Reading the interface of a minibinder against a Nevskia alpha/beta hydrolase

The target is an alpha/beta hydrolase from Nevskia, possibly one domain of the full protein: MSPQPETIPETALRPGASSELSIAGPAGRLEALLTTPKQAPIGLCVVCHPHPLFGGTMANKVVWTLGNAALKAGCRVVRFNFRGVGRSAGLFDDTLGETDDALAVIEALRATAPELPLVIAGFSFGGHVALKAASRTACAALVTIAPPMGRYLKTAEPPAHPQVPWLAVHSADDDTVSYAETHAAMMSYDPPPEFIHYDDAGHFFHGRLGELQGQVQVFLERVLRPA

The starting binder is an 81-residue miniprotein with three helices: MDNYNEEDYTPEEKRLESKLQTLAEKAGFEVEKMSPEEAKELFRKLEEAIEELEEIGLAEKDPEVAGIIKRVQERMALYMQ

The site is mostly loops. Target His51, Phe125, Pro148 and Val177 line a pocket that holds binder Phe29, while binder Glu25 hydrogen-bonds to target Ser124 nearby. Target Phe54 lies against side chains from all three binder helices. The binder's N-terminal loop and the early part of helix 1 meet target Lys61 and the loop around target His206. All structures and outcomes here come from prediction rather than measurement.

The E30R replacement, in helix 1, seems to hurt predicted binding. Binder Glu30 only grazes target Arg151, and the new arginine finds no lasting partner. Putting a positive charge near another may be the cost, although so faint a contact is thin evidence. The starting design remains the running best.

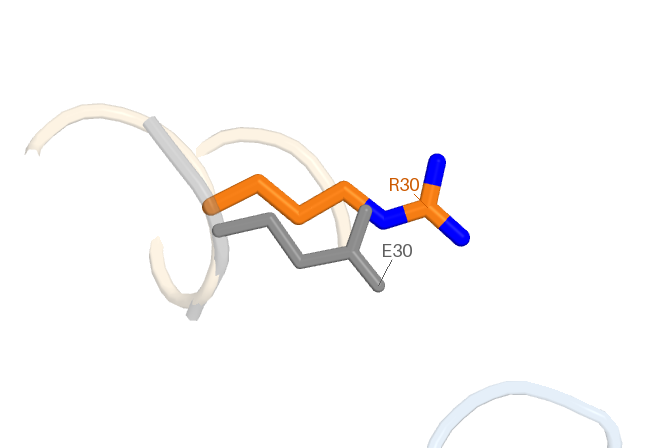
E30R, with no target residue near enough to draw; close-ups show the old side chain in gray, the new one in orange and target residues in blue. Here and below, any dashes link polar atoms that lie close in one sampled model; the text follows the consensus of the predictions, so the two can differ.

In the T22A+K26V+V72L variant, the modelled interaction is greatly weakened. In helix 1, binder Thr22 skims target Asp175, Thr176 and Phe204, and binder Lys26 rests on that threonine. Binder Val72, in helix 3, touches target Phe54. The variant cannot be placed reliably, so although valine suits a helix less well than lysine and leucine could crowd the target ring, the cause is unresolved.

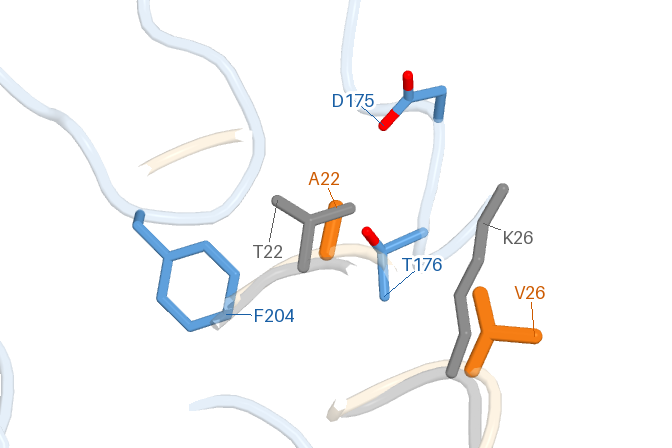
T22A and K26V beside target Asp175, Thr176 and Phe204.

There is reason to expect that G28Y makes binding much weaker. Binder Gly28 brings helix 1 close enough for its backbone to hydrogen-bond to target His51. With tyrosine there, no convincing complex emerges, probably because such a close approach leaves no room for a ring.

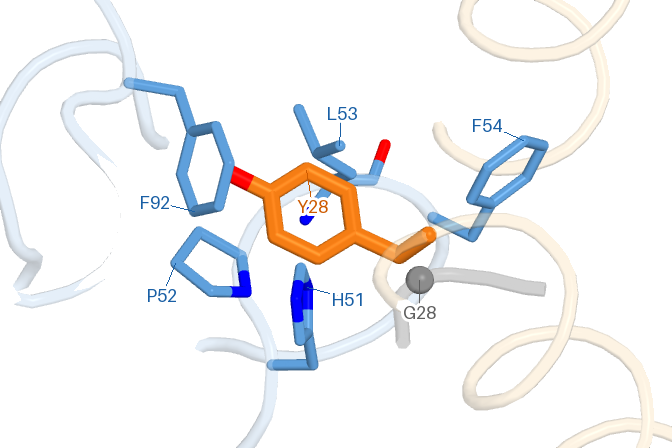
G28Y in an overlay with target His51, Pro52, Leu53, Phe54 and Phe92.

E6D+E64K+R75Y seems to hurt predicted binding badly. In the running best, binder Glu6 hydrogen-bonds to target His206 and Gly207, binder Glu64 forms a salt bridge with target Lys61, and binder Arg75 bonds to the backbone of target Leu53. The variant has no dependable pose. Charge reversal at 64 and loss of the arginine's hydrogen bond are both plausible causes.

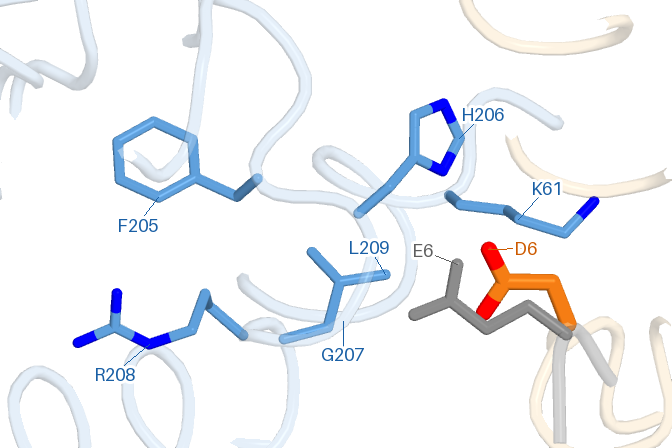
E6D in an overlay with target Lys61 and Phe205 through Leu209.

With E6A, the computed interaction is about preserved, and the running best stays. Alanine in this binder loop still touches target Lys61 but gives up the hydrogen bonds to target His206 and the Gly207 backbone. Those bonds apparently add little net benefit, though a new bond from binder Arg71 to the backbone of target Phe54 may compensate.

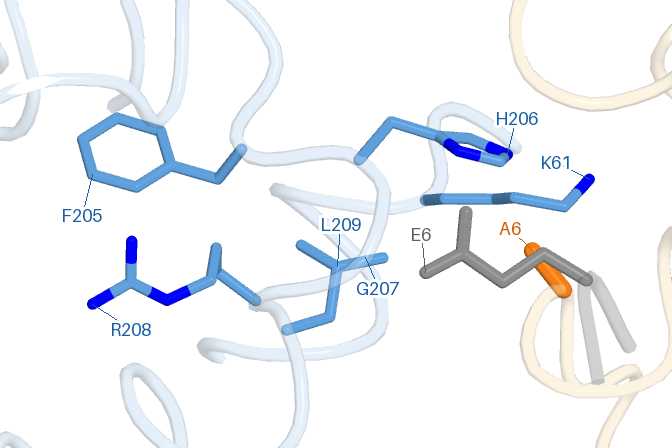
E6A near target Lys61 and Phe205 through Leu209.

T22D+E25N+E30H is expected to make binding much weaker. Binder Thr22 and Glu30 are marginal contacts, whereas Glu25 lies among target His51, Thr176 and Phe204 and bonds to target Ser124 and the His51 backbone. Asparagine may be too short to do the same, but with three replacements and no trustworthy pose, that remains an inference.

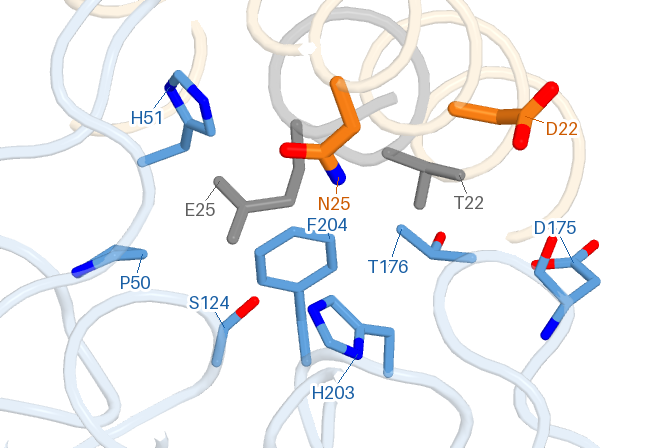
E25N and T22D with target His51, Ser124, Asp175, Thr176 and Phe204.

N3E seems not to matter for predicted binding and is not kept. Neither asparagine nor glutamate at this spot in the binder's N-terminal loop holds a contact with the target, so the added charge presumably has little to act on.

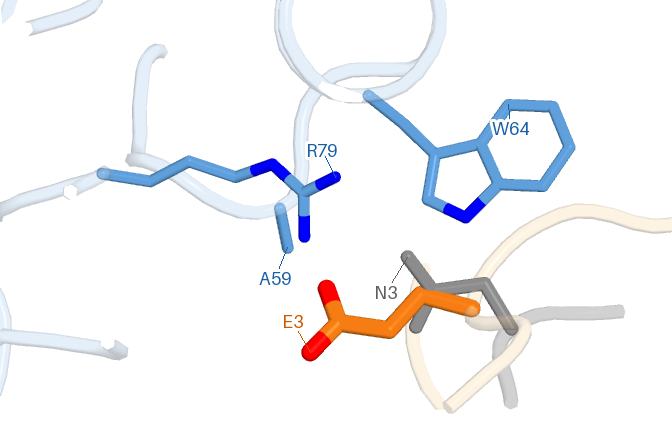
N3E with target Ala59, Trp64 and Arg79.

In the E25L+E64Q variant, the predicted interaction is sharply weakened, leaving the bound arrangement uncertain. Leucine cannot reproduce the hydrogen bonds from binder Glu25 to target His51 and Ser124, and glutamine lacks the charge that pairs binder Glu64 with target Lys61. Either loss, or both, could be responsible.

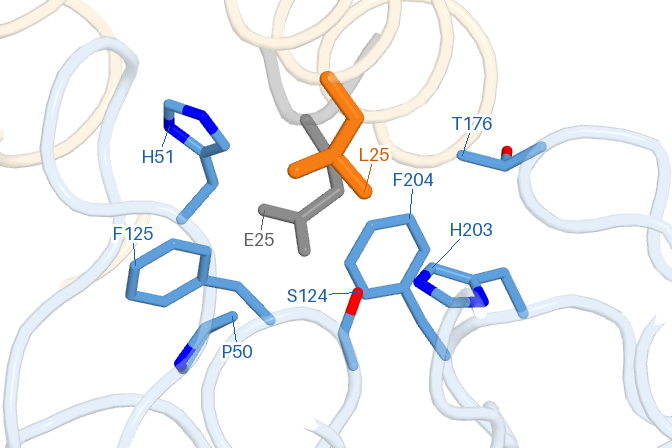
E25L among target Pro50, His51, Ser124, Thr176 and Phe204.

There is reason to expect weaker binding from K26T+E64V+V72F. Binder Thr26 hardly reaches target Thr176, and binder Val64 keeps contact with target Ala59 but loses both the salt bridge and the hydrogen bond to target Lys61. Binder Phe72 adds target Gly55 to its Phe54 contact, and binder Glu30 gains a salt bridge with target Arg151. The gains apparently fail to cover the losses.

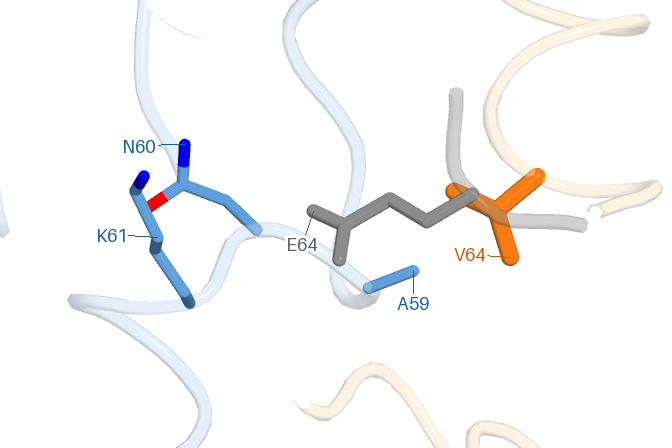
E64V beside target Ala59, Asn60 and Lys61.

S18Q+R75W seems to hurt predicted binding severely. Binder Ser18, in helix 1, sits against target His206, and binder Arg75, in helix 3, lies along target Leu53 and Phe54. Both replacements add bulk, and tryptophan is unlikely to copy arginine's bond to the target backbone. No reliable complex is available to separate these effects.

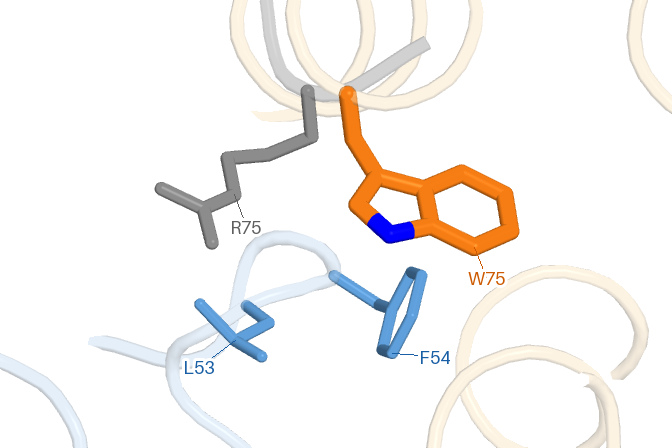
R75W beside target Leu53 and Phe54.

In the Q21N+F29Y variant, the modelled interaction is roughly preserved, and the pair is not carried forward. Binder Tyr29 occupies the same pocket as phenylalanine and adds hydrogen bonds to target Ser124 and the Phe125 backbone. The shorter binder Asn21 still touches target Phe204 but loses the bond to target Asn60. The pocket appears to accept a second kind of aromatic ring, though a gain at one position could mask a loss at the other.

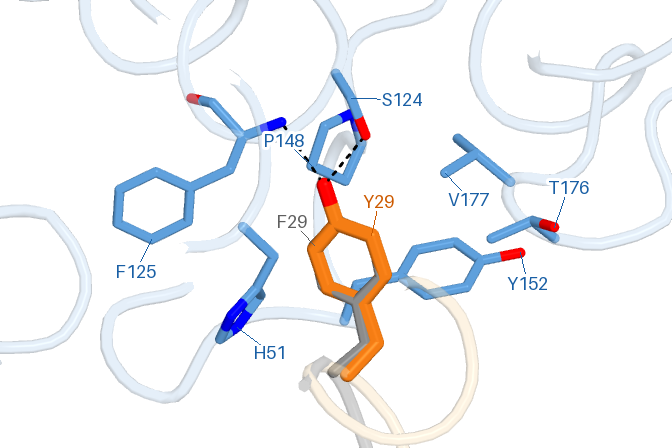
F29Y among target His51, Ser124, Phe125, Pro148, Tyr152 and Val177.

E6D+E55A is expected to make binding stronger, and it becomes the running best. Binder Asp6 gives up target Lys61 and His206, settling against target Gly207 while keeping the bond to its backbone. Binder Phe29 also picks up target Leu153. Binder position 55, in helix 2, has no stable contact before or after. A better fit of the short acid is plausible, but neither replacement is tested alone. The result does suggest that E6D was not the main problem in E6D+E64K+R75Y.

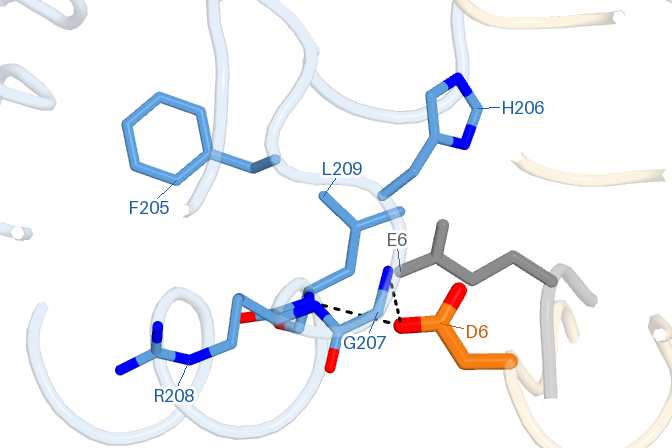
E6D in an overlay with target Phe205 through Leu209.

K33S seems to make little difference to predicted binding and is left behind. In the running best, binder Lys33 reaches from helix 1 to the backbone of target Arg151, and serine loses that hydrogen bond. A flexible lysine may gain little from a bond that water can also supply.

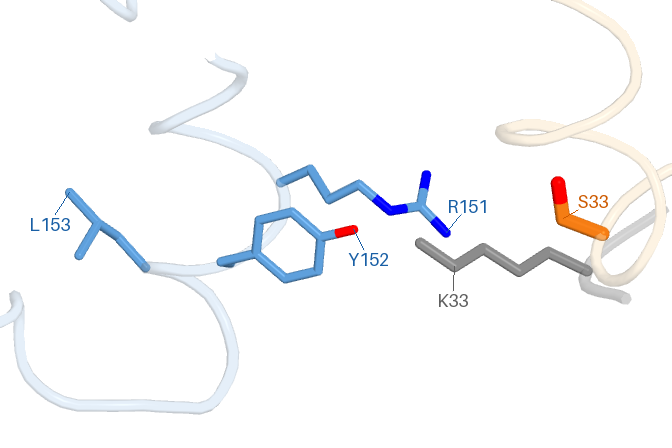
K33S near target Arg151, Tyr152 and Leu153.

With T22V+D62P+V72E, the computed interaction is greatly weakened and no clear binding mode remains. Binder Thr22 is only a glancing contact, but Asp62, in the loop before helix 3, forms a salt bridge with target Lys61. Proline removes that charge and restricts the backbone, while glutamate at binder position 72 puts a charge where valine meets target Phe54. Either could plausibly disrupt the interface.

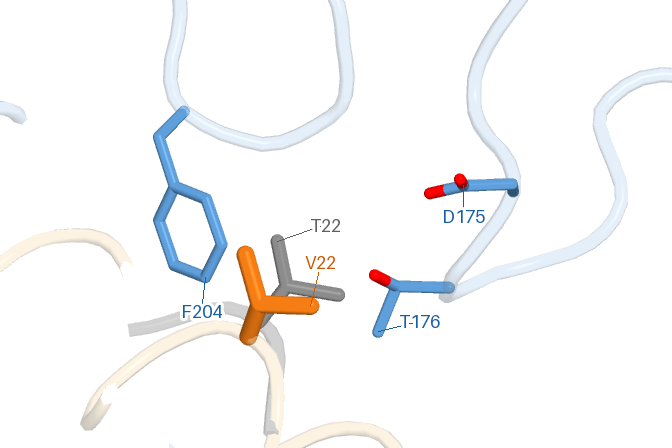
T22V beside target Asp175, Thr176 and Phe204.

There is reason to expect that F29A makes binding far weaker. Binder Phe29 contacts target His51, Phe125, Pro148, Tyr152, Leu153 and Val177, whereas alanine merely brushes target His51 and Arg151. Binder Glu25 also loses its hydrogen bonds, and binder Glu17 its salt bridge with target Lys61. Since this is a single replacement, it suggests that the ring both fills the pocket and holds helix 1 in position.

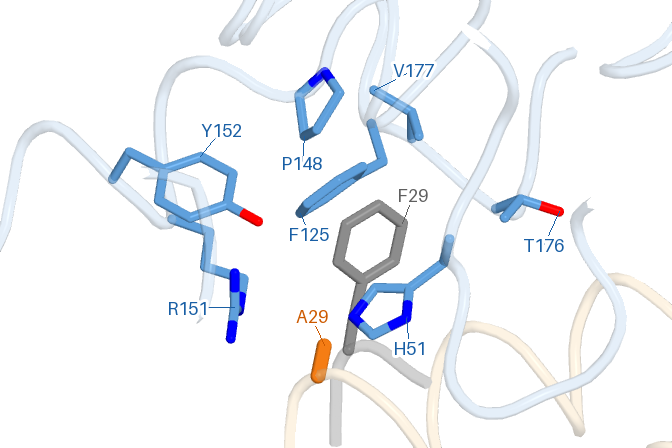
F29A among target His51, Phe125, Pro148, Arg151, Tyr152 and Val177.

F29Q+V31A+E64K seems very damaging to predicted binding, and the variant has no credible placement. It offers the largely hydrophobic pocket a polar amide, trims binder Val31 where it meets target Phe54, and sets a lysine beside target Lys61. Losing the ring might be enough, given F29A, but the other replacements may contribute.

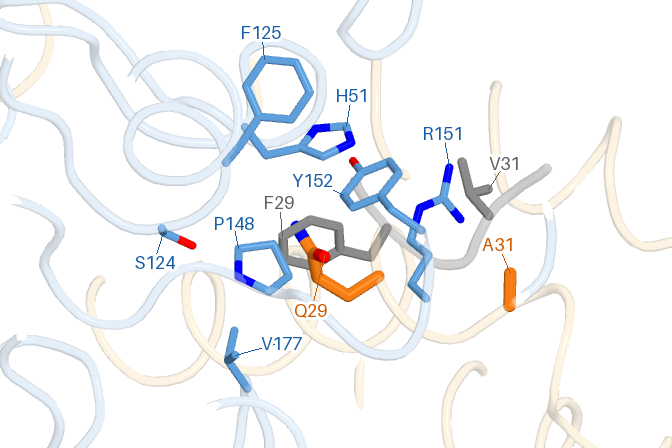
F29Q and V31A with target His51, Ser124, Phe125, Pro148, Tyr152 and Val177.

In the T10S+Q21D+E54K variant, the predicted interaction is strengthened, and all three replacements join the running best. Binder Asp21 touches target Phe204 and hydrogen-bonds to target His206, as Gln21 already does by this stage. Binder positions 10, in the loop, and 54, in helix 2, hold no persistent contacts. Elsewhere, binder Asp6 gains a bond to target His206, and binder Arg71 meets target Gly55. A carboxylate may suit the histidine better than an amide, but the contacts do not establish which replacement helps.

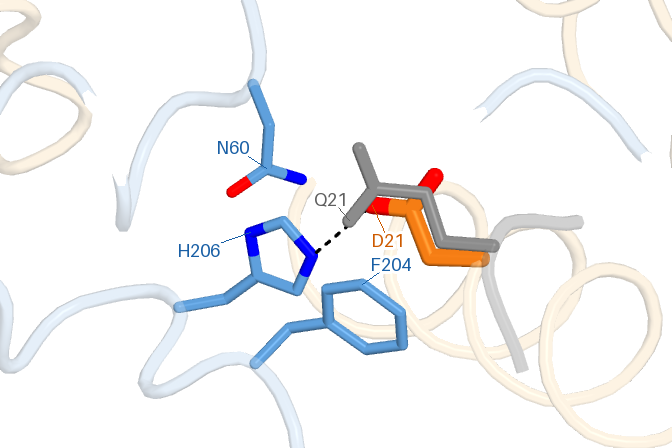
Q21D with target Asn60, Phe204 and His206.

K14L is expected to make binding stronger and is carried forward. Binder Lys14, early in helix 1, touches only target Gly207, while leucine covers target His206 as well. A branched nonpolar side chain probably fits this surface more snugly. Binder Asp6 also shifts, trading its bonds to target His206 and Gly207 for one to the Leu209 backbone and contact with Gly207 and Arg208, so some of the benefit may be indirect.

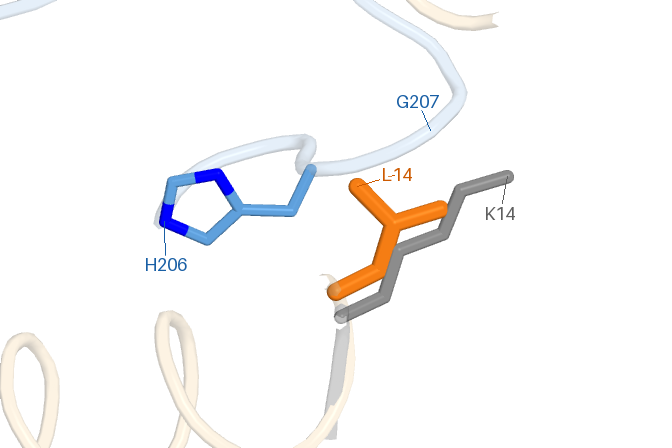
K14L beside target His206 and Gly207.

The best design overall carries E6D+T10S+K14L+Q21D+E54K+E55A and is predicted to bind far better than the start, with a confidently modelled interface: MDNYNDEDYSPEELRLESKLDTLAEKAGFEVEKMSPEEAKELFRKLEEAIEELKAIGLAEKDPEVAGIIKRVQERMALYMQ

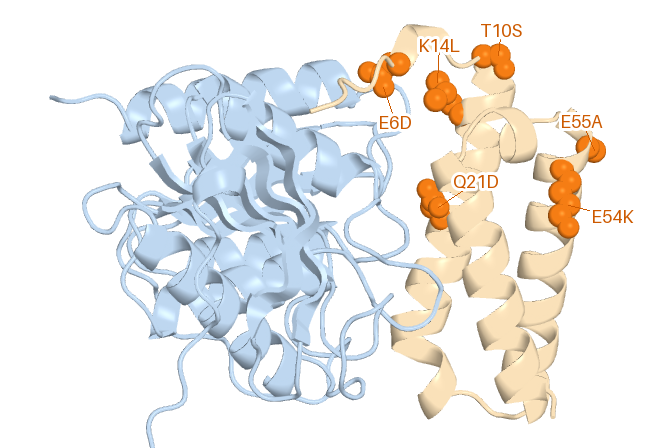
The final complex, with the target in pale blue, the binder in pale orange and side chains that differ from the start as orange spheres.

For this target, the predictions favor an aromatic ring at binder position 29, with glycine beside it at 28 where the helix comes close to target His51. They also favor leucine over lysine at binder position 14, against target His206 and Gly207. These preferences have the support of single replacements. Short acids at binder positions 6 and 21 appear to suit the region around target His206, though both arrive alongside other changes.

On the less direct evidence of combined replacements, the predictions favor keeping binder Glu25 for target Ser124 and His51, acids at binder positions 62 and 64 near target Lys61, and binder Val31, Val72 and Arg75 around target Phe54. Binder positions 3 and 33 look tolerant. What the predictions argue against is emptying the aromatic pocket, adding bulk at 28 and, more tentatively, placing an acid against target Phe54 or introducing positive charge at binder positions 30 and 64.